Side-chain swaps in a minibinder for a CdiI immunity protein domain-containing protein

Target, from Actinomycetota: MRNVDEASELTHFLSVYYGEDFETWWSGLDQYLDDDPPEDQQELIQEIEHVLADRTRTDEQLGDLLESRGFYGYLSDTPGGYRGWLEEIARRVRAHLADA

Starting binder: MKKLTKEEKREFYKERRENGGPIAKFRQNLAEVAREYLKEHGGKAPEFSEEAREKVLKKSTLAQRSVFKYIAHRLGVPAESIISIYIEADVLQ

Modelled complex:
Amino acid sequence: MRNVDEASELTHFLSVYYGEDFETWWSGLDQYLDDDPPEDQQELIQEIEHVLADRTRTDEQLGDLLESRGFYGYLSDTPGGYRGWLEEIARRVRAHLADA
Amino acid sequence: MKKLTKEEKREFYKERRENGGPIAKFRQNLAEVAREYLKEHGGKAPEFSEEAREKVLKKSTLAQRSVFKYIAHRLGVPAESIISIYIEADVLQ
Repeated sequence: MRNVDEASELTHFLSVYYGEDFETWWSGLDQYLDDDPPEDQQELIQEIEHVLADRTRTDEQLGDLLESRGFYGYLSDTPGGYRGWLEEIARRVRAHLADA
Repeated sequence: MKKLTKEEKREFYKERRENGGPIAKFRQNLAEVAREYLKEHGGKAPEFSEEAREKVLKKSTLAQRSVFKYIAHRLGVPAESIISIYIEADVLQ
């Protein structure tokens, strides 16, 4: 299905919480976790893990993917880059779900 | 004052993506200004002090700083060049 990515939880996460102004790399995540239920949070983890499973994707290709889904952050000059940010997002969502 | 439901948020942000929200408009406009400036000036940015650029950065959000870096990457220049073009364009208004 060609349209699954447009309705995806990852696209919702990026475009709503990182597609407008944001103050820190984590403020959008904090708002997302307050807003959305555990079922959606688990879906977000699964989509992130799917994206990260492609080890052939360069960090620049990963950045292009996130941008196409509404992400306005620039991470190429940070330690860990786009991959590191997504890994930390998934880690924090998983920790949040475990504390529920 | 009002909390939006998830569906209301999706619709609100879908409309902003289609019509261009403030960050999208900032990036689009600055990218065009920067491209045009560099073309007209042989790839050279205007000269401003480090202090002038630091003032801009102190007032910028992380999203805005990301826009400077994104445009710089796409145009193959340092982020400082984009910040300097931004200062020049803002002063000339």

All structures and binding effects here were computed, and would take experiments to confirm.

Mutant 1. R16K/I23F/A24L/H73I scored below the starting design and gave no reliable pose. Binder Arg16 had formed a salt bridge with target Glu20, while Ile23, Ala24 and His73 had rested against target Glu20/Asp21, Tyr72 and Tyr74, respectively. No single swap could be blamed.

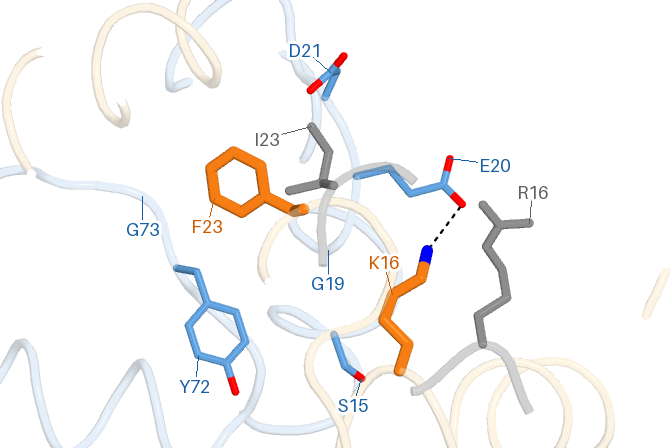
I23F and R16K near target Glu20, Asp21 and Tyr72, with old side chains gray, new ones orange and target residues blue. These views use one predicted model apiece and draw its polar contacts as dashes; the text goes by what most predictions agree on, which may be fewer bonds.

Mutant 2. A63P/R74Q scored below the incumbent, still the starting design. In binder helix 4, Pro63 kept alanine's packing against target Asp21 and Phe22 but lost the backbone hydrogen bond to Phe22. Proline has no amide hydrogen to donate, a plausible cause. Binder position 74 made no lasting contact either way.

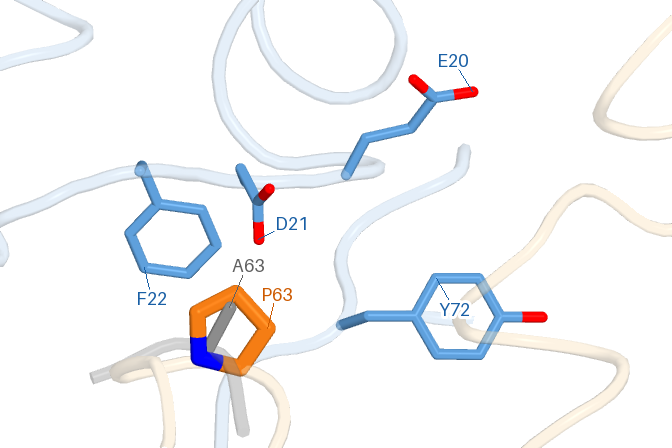
A63P beside target Asp21 and Phe22.

Mutant 3. K9R/E18K/Y70R/H73R also scored below the incumbent. The new arginines at binder positions 9, 70 and 73 paired with target Asp40, Glu67 and Glu60, while position 18 stayed off the interface. However, the binder lost the Arg9 position's hydrogen bond to target Tyr17, His73's packing on target Tyr74 and Arg16's bridge to target Glu20. The added charge pairs apparently did not compensate.

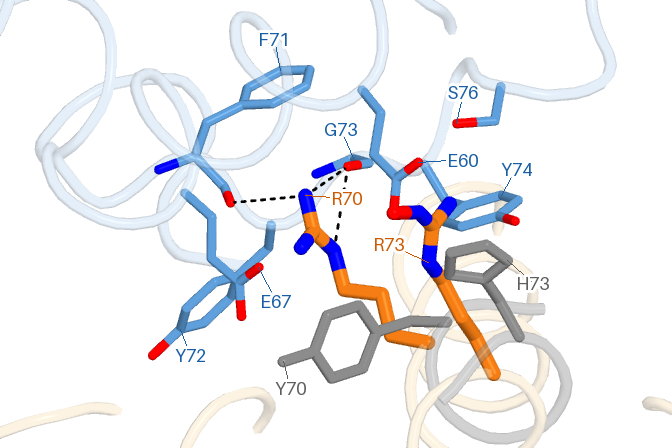
Y70R and H73R near target Glu60, Glu67 and Tyr74.

Mutant 4. L62P/Y70S scored far below the incumbent, with no dependable model of the complex. Binder Leu62 had lain along target Phe22 to Trp25, bonded to the Phe22 backbone, and binder Tyr70 had covered target Glu67 and Tyr74. Losing an amide hydrogen and an aromatic ring may have weakened helix 4's hold in both places.

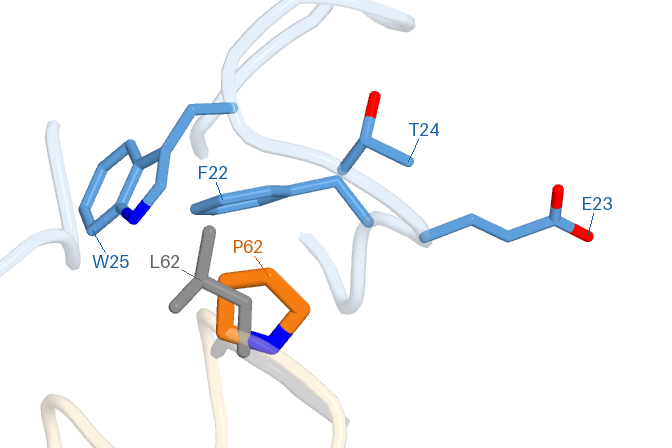
L62P beside target Phe22, Glu23, Thr24 and Trp25.

Mutant 5. With I23L/L62P, the design scored below the incumbent. Binder Leu23 touched target Glu20 and Tyr72, where isoleucine had touched Glu20 and Asp21. Binder Pro62 preserved leucine's packing, but neither it nor Ala63 bonded to the target's Phe22 backbone, suggesting that packing alone was insufficient there.

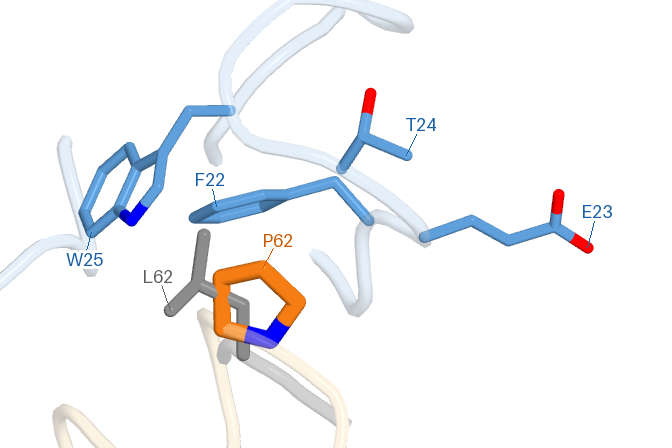
L62P along the target loop from Phe22 to Trp25.

Mutant 6. K9M/R10K/R16I/A63P scored far below the incumbent and could not be placed with confidence. The swaps removed binder Lys9's capacity to hydrogen-bond with target Tyr17, altered Arg10 opposite target Glu9, and stripped the charge facing target Glu20. Proline again ruled out the amide bond from binder position 63 to target Phe22.

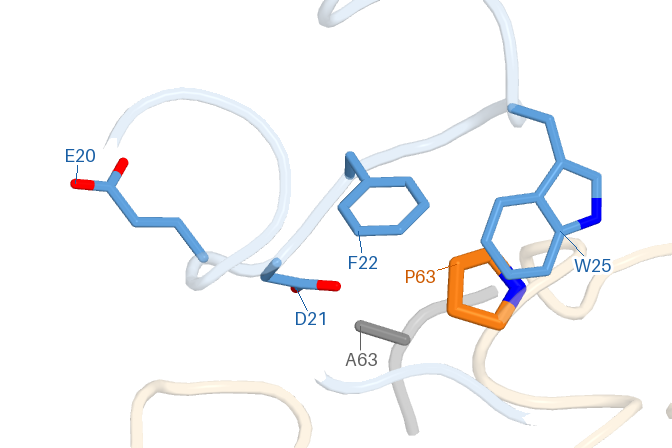
A63P near target Glu20, Asp21 and Phe22.

Mutant 7. P22Q/A24M scored above the incumbent and replaced it. In binder helix 2, Gln22 kept proline's packing on target Glu20 and added backbone hydrogen bonds to target Gly19 and Glu20, probably helped by the freed amide. Binder Met24 met target Tyr72 as alanine had, with a longer nonpolar side chain. Binder Tyr70 lost its hydrogen bond to target Glu67. Both swaps were carried forward, their contributions unseparated.

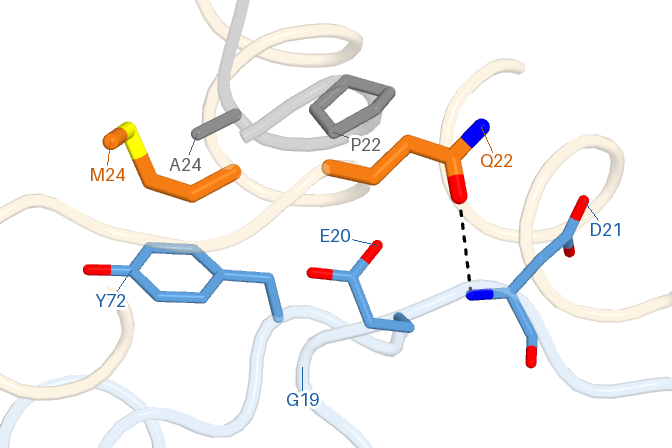
P22Q and A24M near target Gly19, Glu20 and Tyr72.

Mutant 8. K9I/R16F scored far below the new incumbent, leaving the pose unresolved. In that incumbent, binder Lys9 and Arg16 formed salt bridges with target Asp36 and Glu20. Hydrophobic replacements could supply neither, which likely loosened helix 1 from this acidic surface.

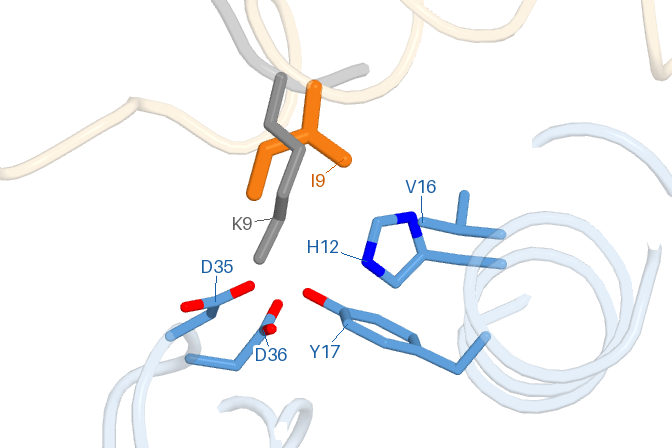
K9I near target Tyr17, Asp35 and Asp36.

Mutant 9. K9R/I23F/R27K/T61Q likewise scored far below the incumbent, without a trustworthy pose. The charges facing target Asp36 and Glu67 were conserved. Binder Phe23 may have been too bulky beside target Gly19 to Asp21, or Gln61 too long to copy threonine's hydrogen bond to target Asp21, but neither was tested alone.

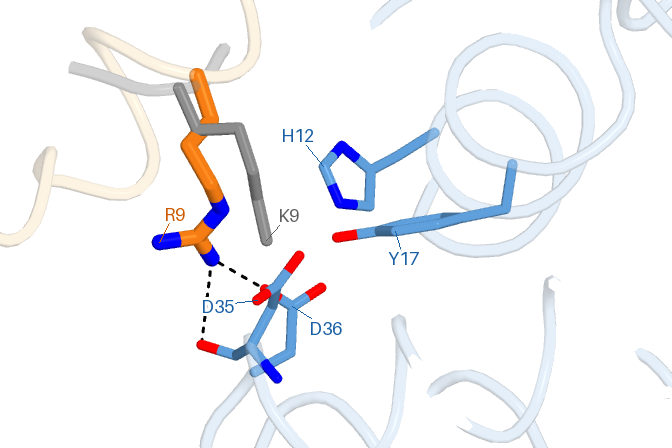
K9R near target Asp35 and Asp36.

Mutant 10. K6Y/R10L/M24S/H73E scored far below the incumbent, and its placement was uncertain. Binder Lys6 and Arg10 had paired with target Asp40 and Glu9, while Met24 and His73 had leaned on target Tyr72 and Tyr74. Removing positive charge and adding a glutamate probably suited the acidic target poorly.

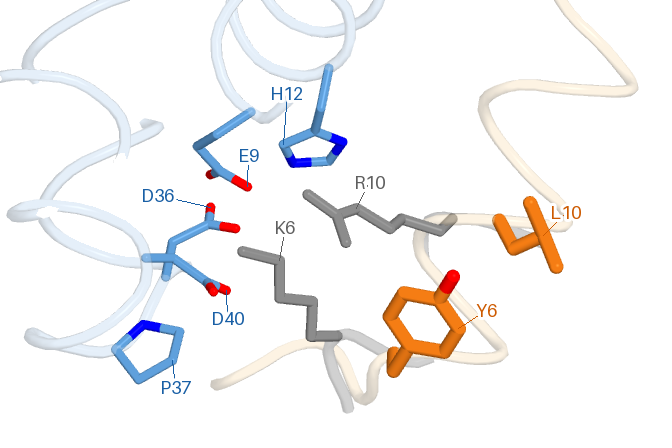
K6Y and R10L near target Glu9, His12 and Asp40.

Mutant 11. K6G/Q22E/M24L/A63I scored far below the incumbent and yielded no convincing complex. Binder Gly6 could not bridge to target Asp40, and Glu22 put an acid where glutamine had touched target Glu20. Branched side chains also replaced binder Met24, at target Tyr72, and Ala63, where room beside target Phe22 may be limited.

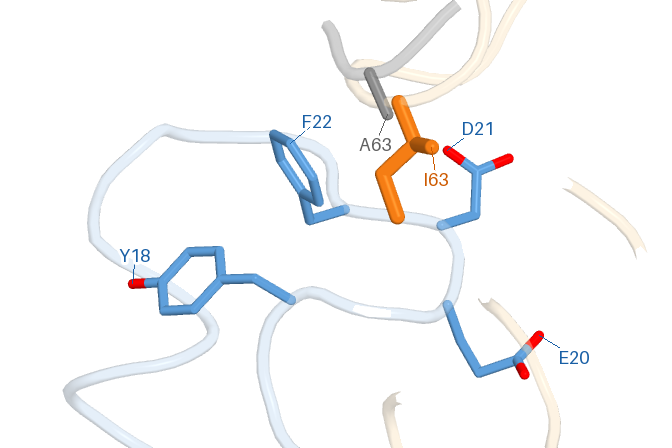
A63I, overlaid on the earlier design's pose, near target Asp21 and Phe22.

Mutant 12. K9R/F12L/I23L/A63S scored above the incumbent, and all its swaps were carried forward. Binder Arg9 reached target Asp40 as well as Asp36. Binder Leu23 kept the backbone bond to target Gly19 but packed against Phe22 and Tyr72. Binder Ser63 retained the backbone pairing with target Phe22, and its small polar side chain added hydrogen bonds to that backbone and to Asp21. Binder Gln64 took over from Thr61 in bonding to target Asp21, while position 12 remained out of contact. K9R and I23L had also appeared in lower-scoring mutants, so the gain could only be assigned to the set.

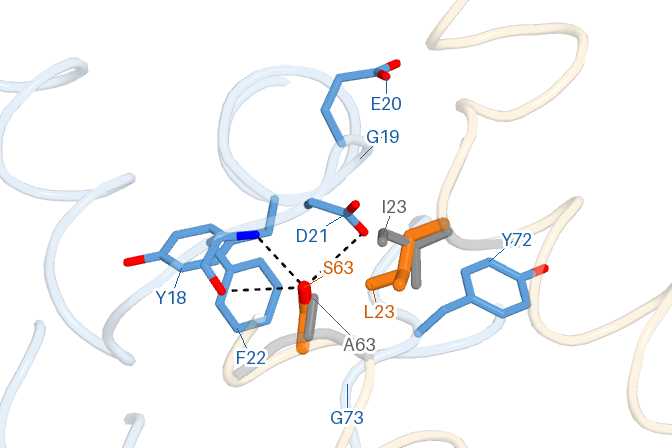
I23L and A63S among target Gly19, Asp21, Phe22 and Tyr72.

Mutant 13. Y13L/R17Q/L23Y/L62F scored far below this incumbent, with no secure pose. Binder Tyr13 had rested on target Val16, and Arg17 on target Thr11 and Ser15. Rings replacing binder Leu23 and Leu62 may have crowded the target around Phe22 and Trp25, though the helix 1 swaps could also have contributed.

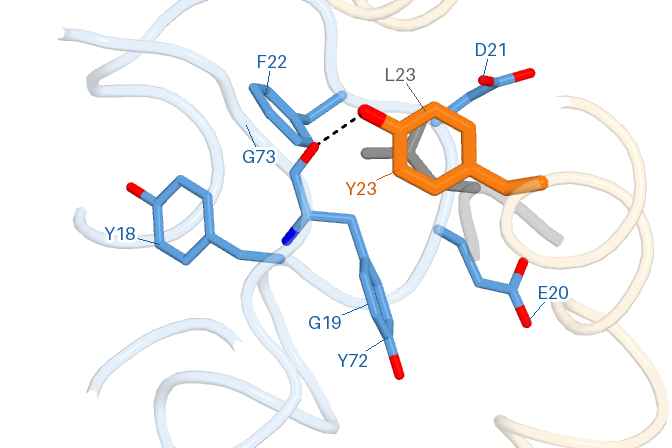
L23Y near target Gly19, Phe22 and Tyr72.

Mutant 14. G21R/L23I scored far below the incumbent, and the binder shifted on the target. Binder Gly21 had only grazed target Gly19 and Glu20, and arginine found no stable partner. Binder Ile23 lost the Gly19 bond and Phe22 packing, and Lys6 lost its bridges to target Glu9 and Asp40. Since earlier incumbents had tolerated Ile23, replacing the flexible loop glycine was a reasonable suspect.

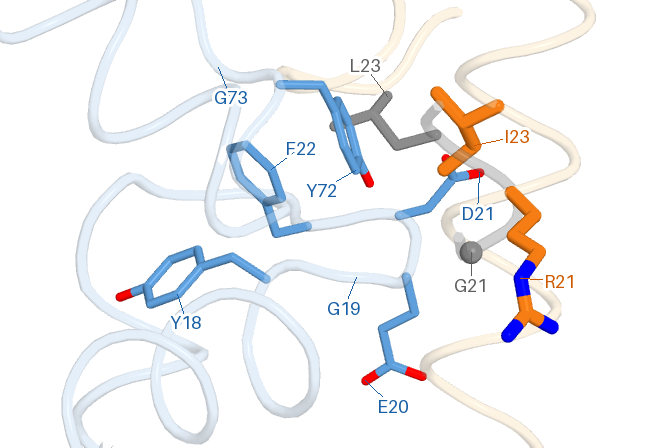
L23I and G21R near target Gly19, Glu20 and Tyr72.

Mutant 15. L23I/R27I/T61V/V67Y scored far below the incumbent and had no reliable pose. Binder Ile27 could not reproduce arginine's bridge to target Glu67, and Val61 lacked threonine's hydroxyl beside target Asp21 and Glu23. Binder Tyr67 added bulk where valine had just brushed target Tyr72, a residue that Leu23 also contacted.

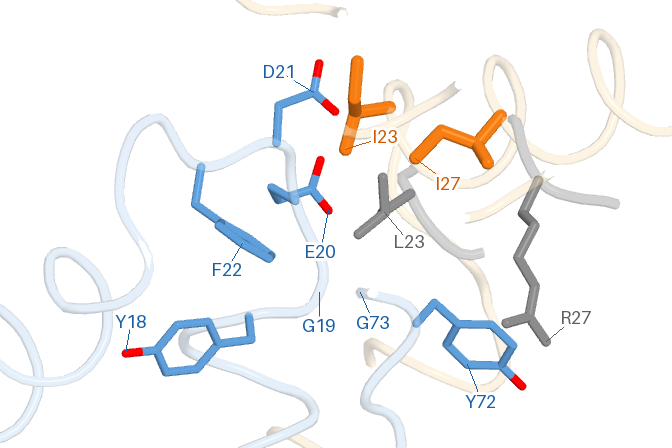
L23I and R27I, overlaid on the earlier design's pose, near target Phe22 and Tyr72.

Mutant 16. S66N/Y70R scored far below the incumbent, its binding mode undetermined. Binder Ser66 had fitted against target Trp25 and Tyr74 and bonded to the Tyr74 backbone, while binder Tyr70 packed on that same residue. Arg70 had still allowed a pose in mutant 3, hinting that the larger asparagine fitted badly, although the background differed.

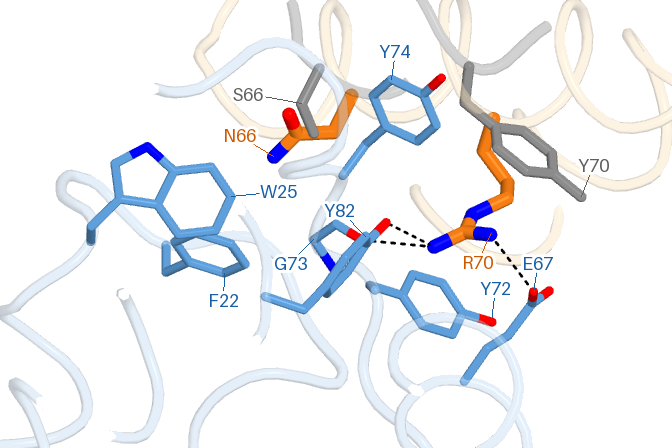
S66N and Y70R near target Trp25, Glu67 and Tyr74.

Mutant 17. R27D/L62M scored below the incumbent. Binder Met62 kept the backbone bond to target Phe22 and added one to Glu23. Binder Asp27 hydrogen-bonded to target Tyr72 but gave up the bridge to Glu67, and Lys6 lost its bridge to target Glu43. The charge reversal seemed the likelier cost.

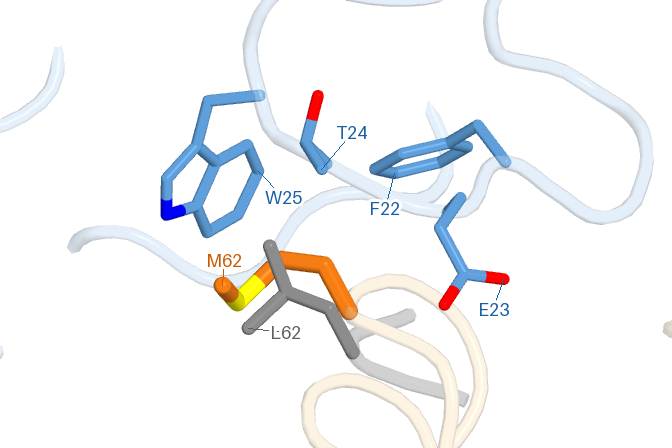
L62M beside target Phe22, Glu23 and Trp25.

Mutant 18. G21A/M24E/S63T/Q64L scored far below the incumbent and produced no credible pose. Binder Leu64 could not replace glutamine's hydrogen bond to target Asp21, and Thr63 added a methyl beside target Phe22. The binder also lost its loop glycine and gained an acid facing target Tyr72, and any of these might have mattered.

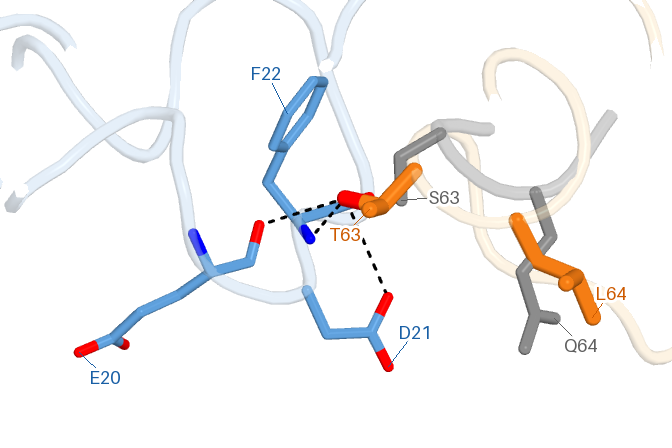
S63T and Q64L near target Asp21 and Phe22.

Mutant 19. M24Q/L62Y scored far below the incumbent. Binder Gln24 kept the packing on target Tyr72 and added a hydrogen bond to it. Binder Tyr62 covered target Phe22 to Trp25 but lost the Phe22 backbone bond, while the bonds from binder Gln22 to target Gly19 and from Gln64 to target Asp21 also disappeared. The larger ring may have pushed the backbones out of register.

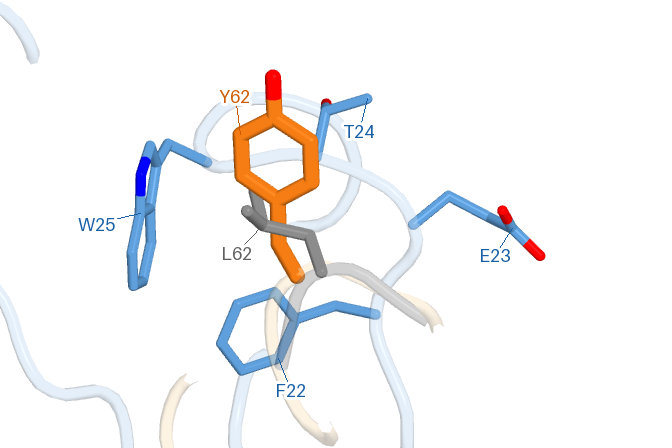
L62Y along target Phe22 to Trp25.

Mutant 12 was the best design overall, carrying K9R/F12L/P22Q/I23L/A24M/A63S. It scored far above the start, with a confidently predicted interface.

Final binder: MKKLTKEERRELYKERRENGGQLMKFRQNLAEVAREYLKEHGGKAPEFSEEAREKVLKKSTLSQRSVFKYIAHRLGVPAESIISIYIEADVLQ

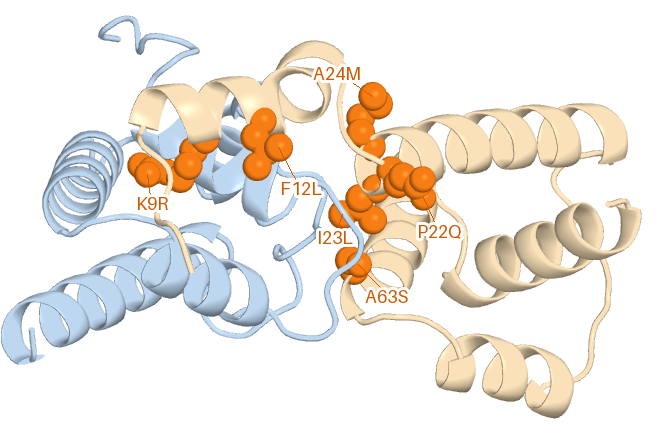
The final complex, with the target pale blue, the binder pale orange and side chains that differ from the start as orange spheres.

The predictions favored a binder that paired its backbone with the target's Gly19 to Phe22 loop, through binder positions 22, 23, 62 and 63. The preferred residues were glutamine at 22, leucine at 23 and 62, and a small serine at 63, with Gln64 bonding to target Asp21. Around this core, the models favored positive side chains at binder positions 6, 9, 10, 16, 27 and 69, facing target Glu9, Glu20, Asp36, Asp40, Glu43, Glu67 and Asp77. Binder Met24 packed on target Tyr72, and Ser66, Tyr70 and His73 surrounded target Tyr74.

The predictions disfavored designs with proline at binder position 62 or 63, aromatic rings at 23 or 62, a replacement for Gly21, new acids at the interface, or fewer basic contacts. Every mutant combined swaps, so these preferences remain inferences about predicted binding.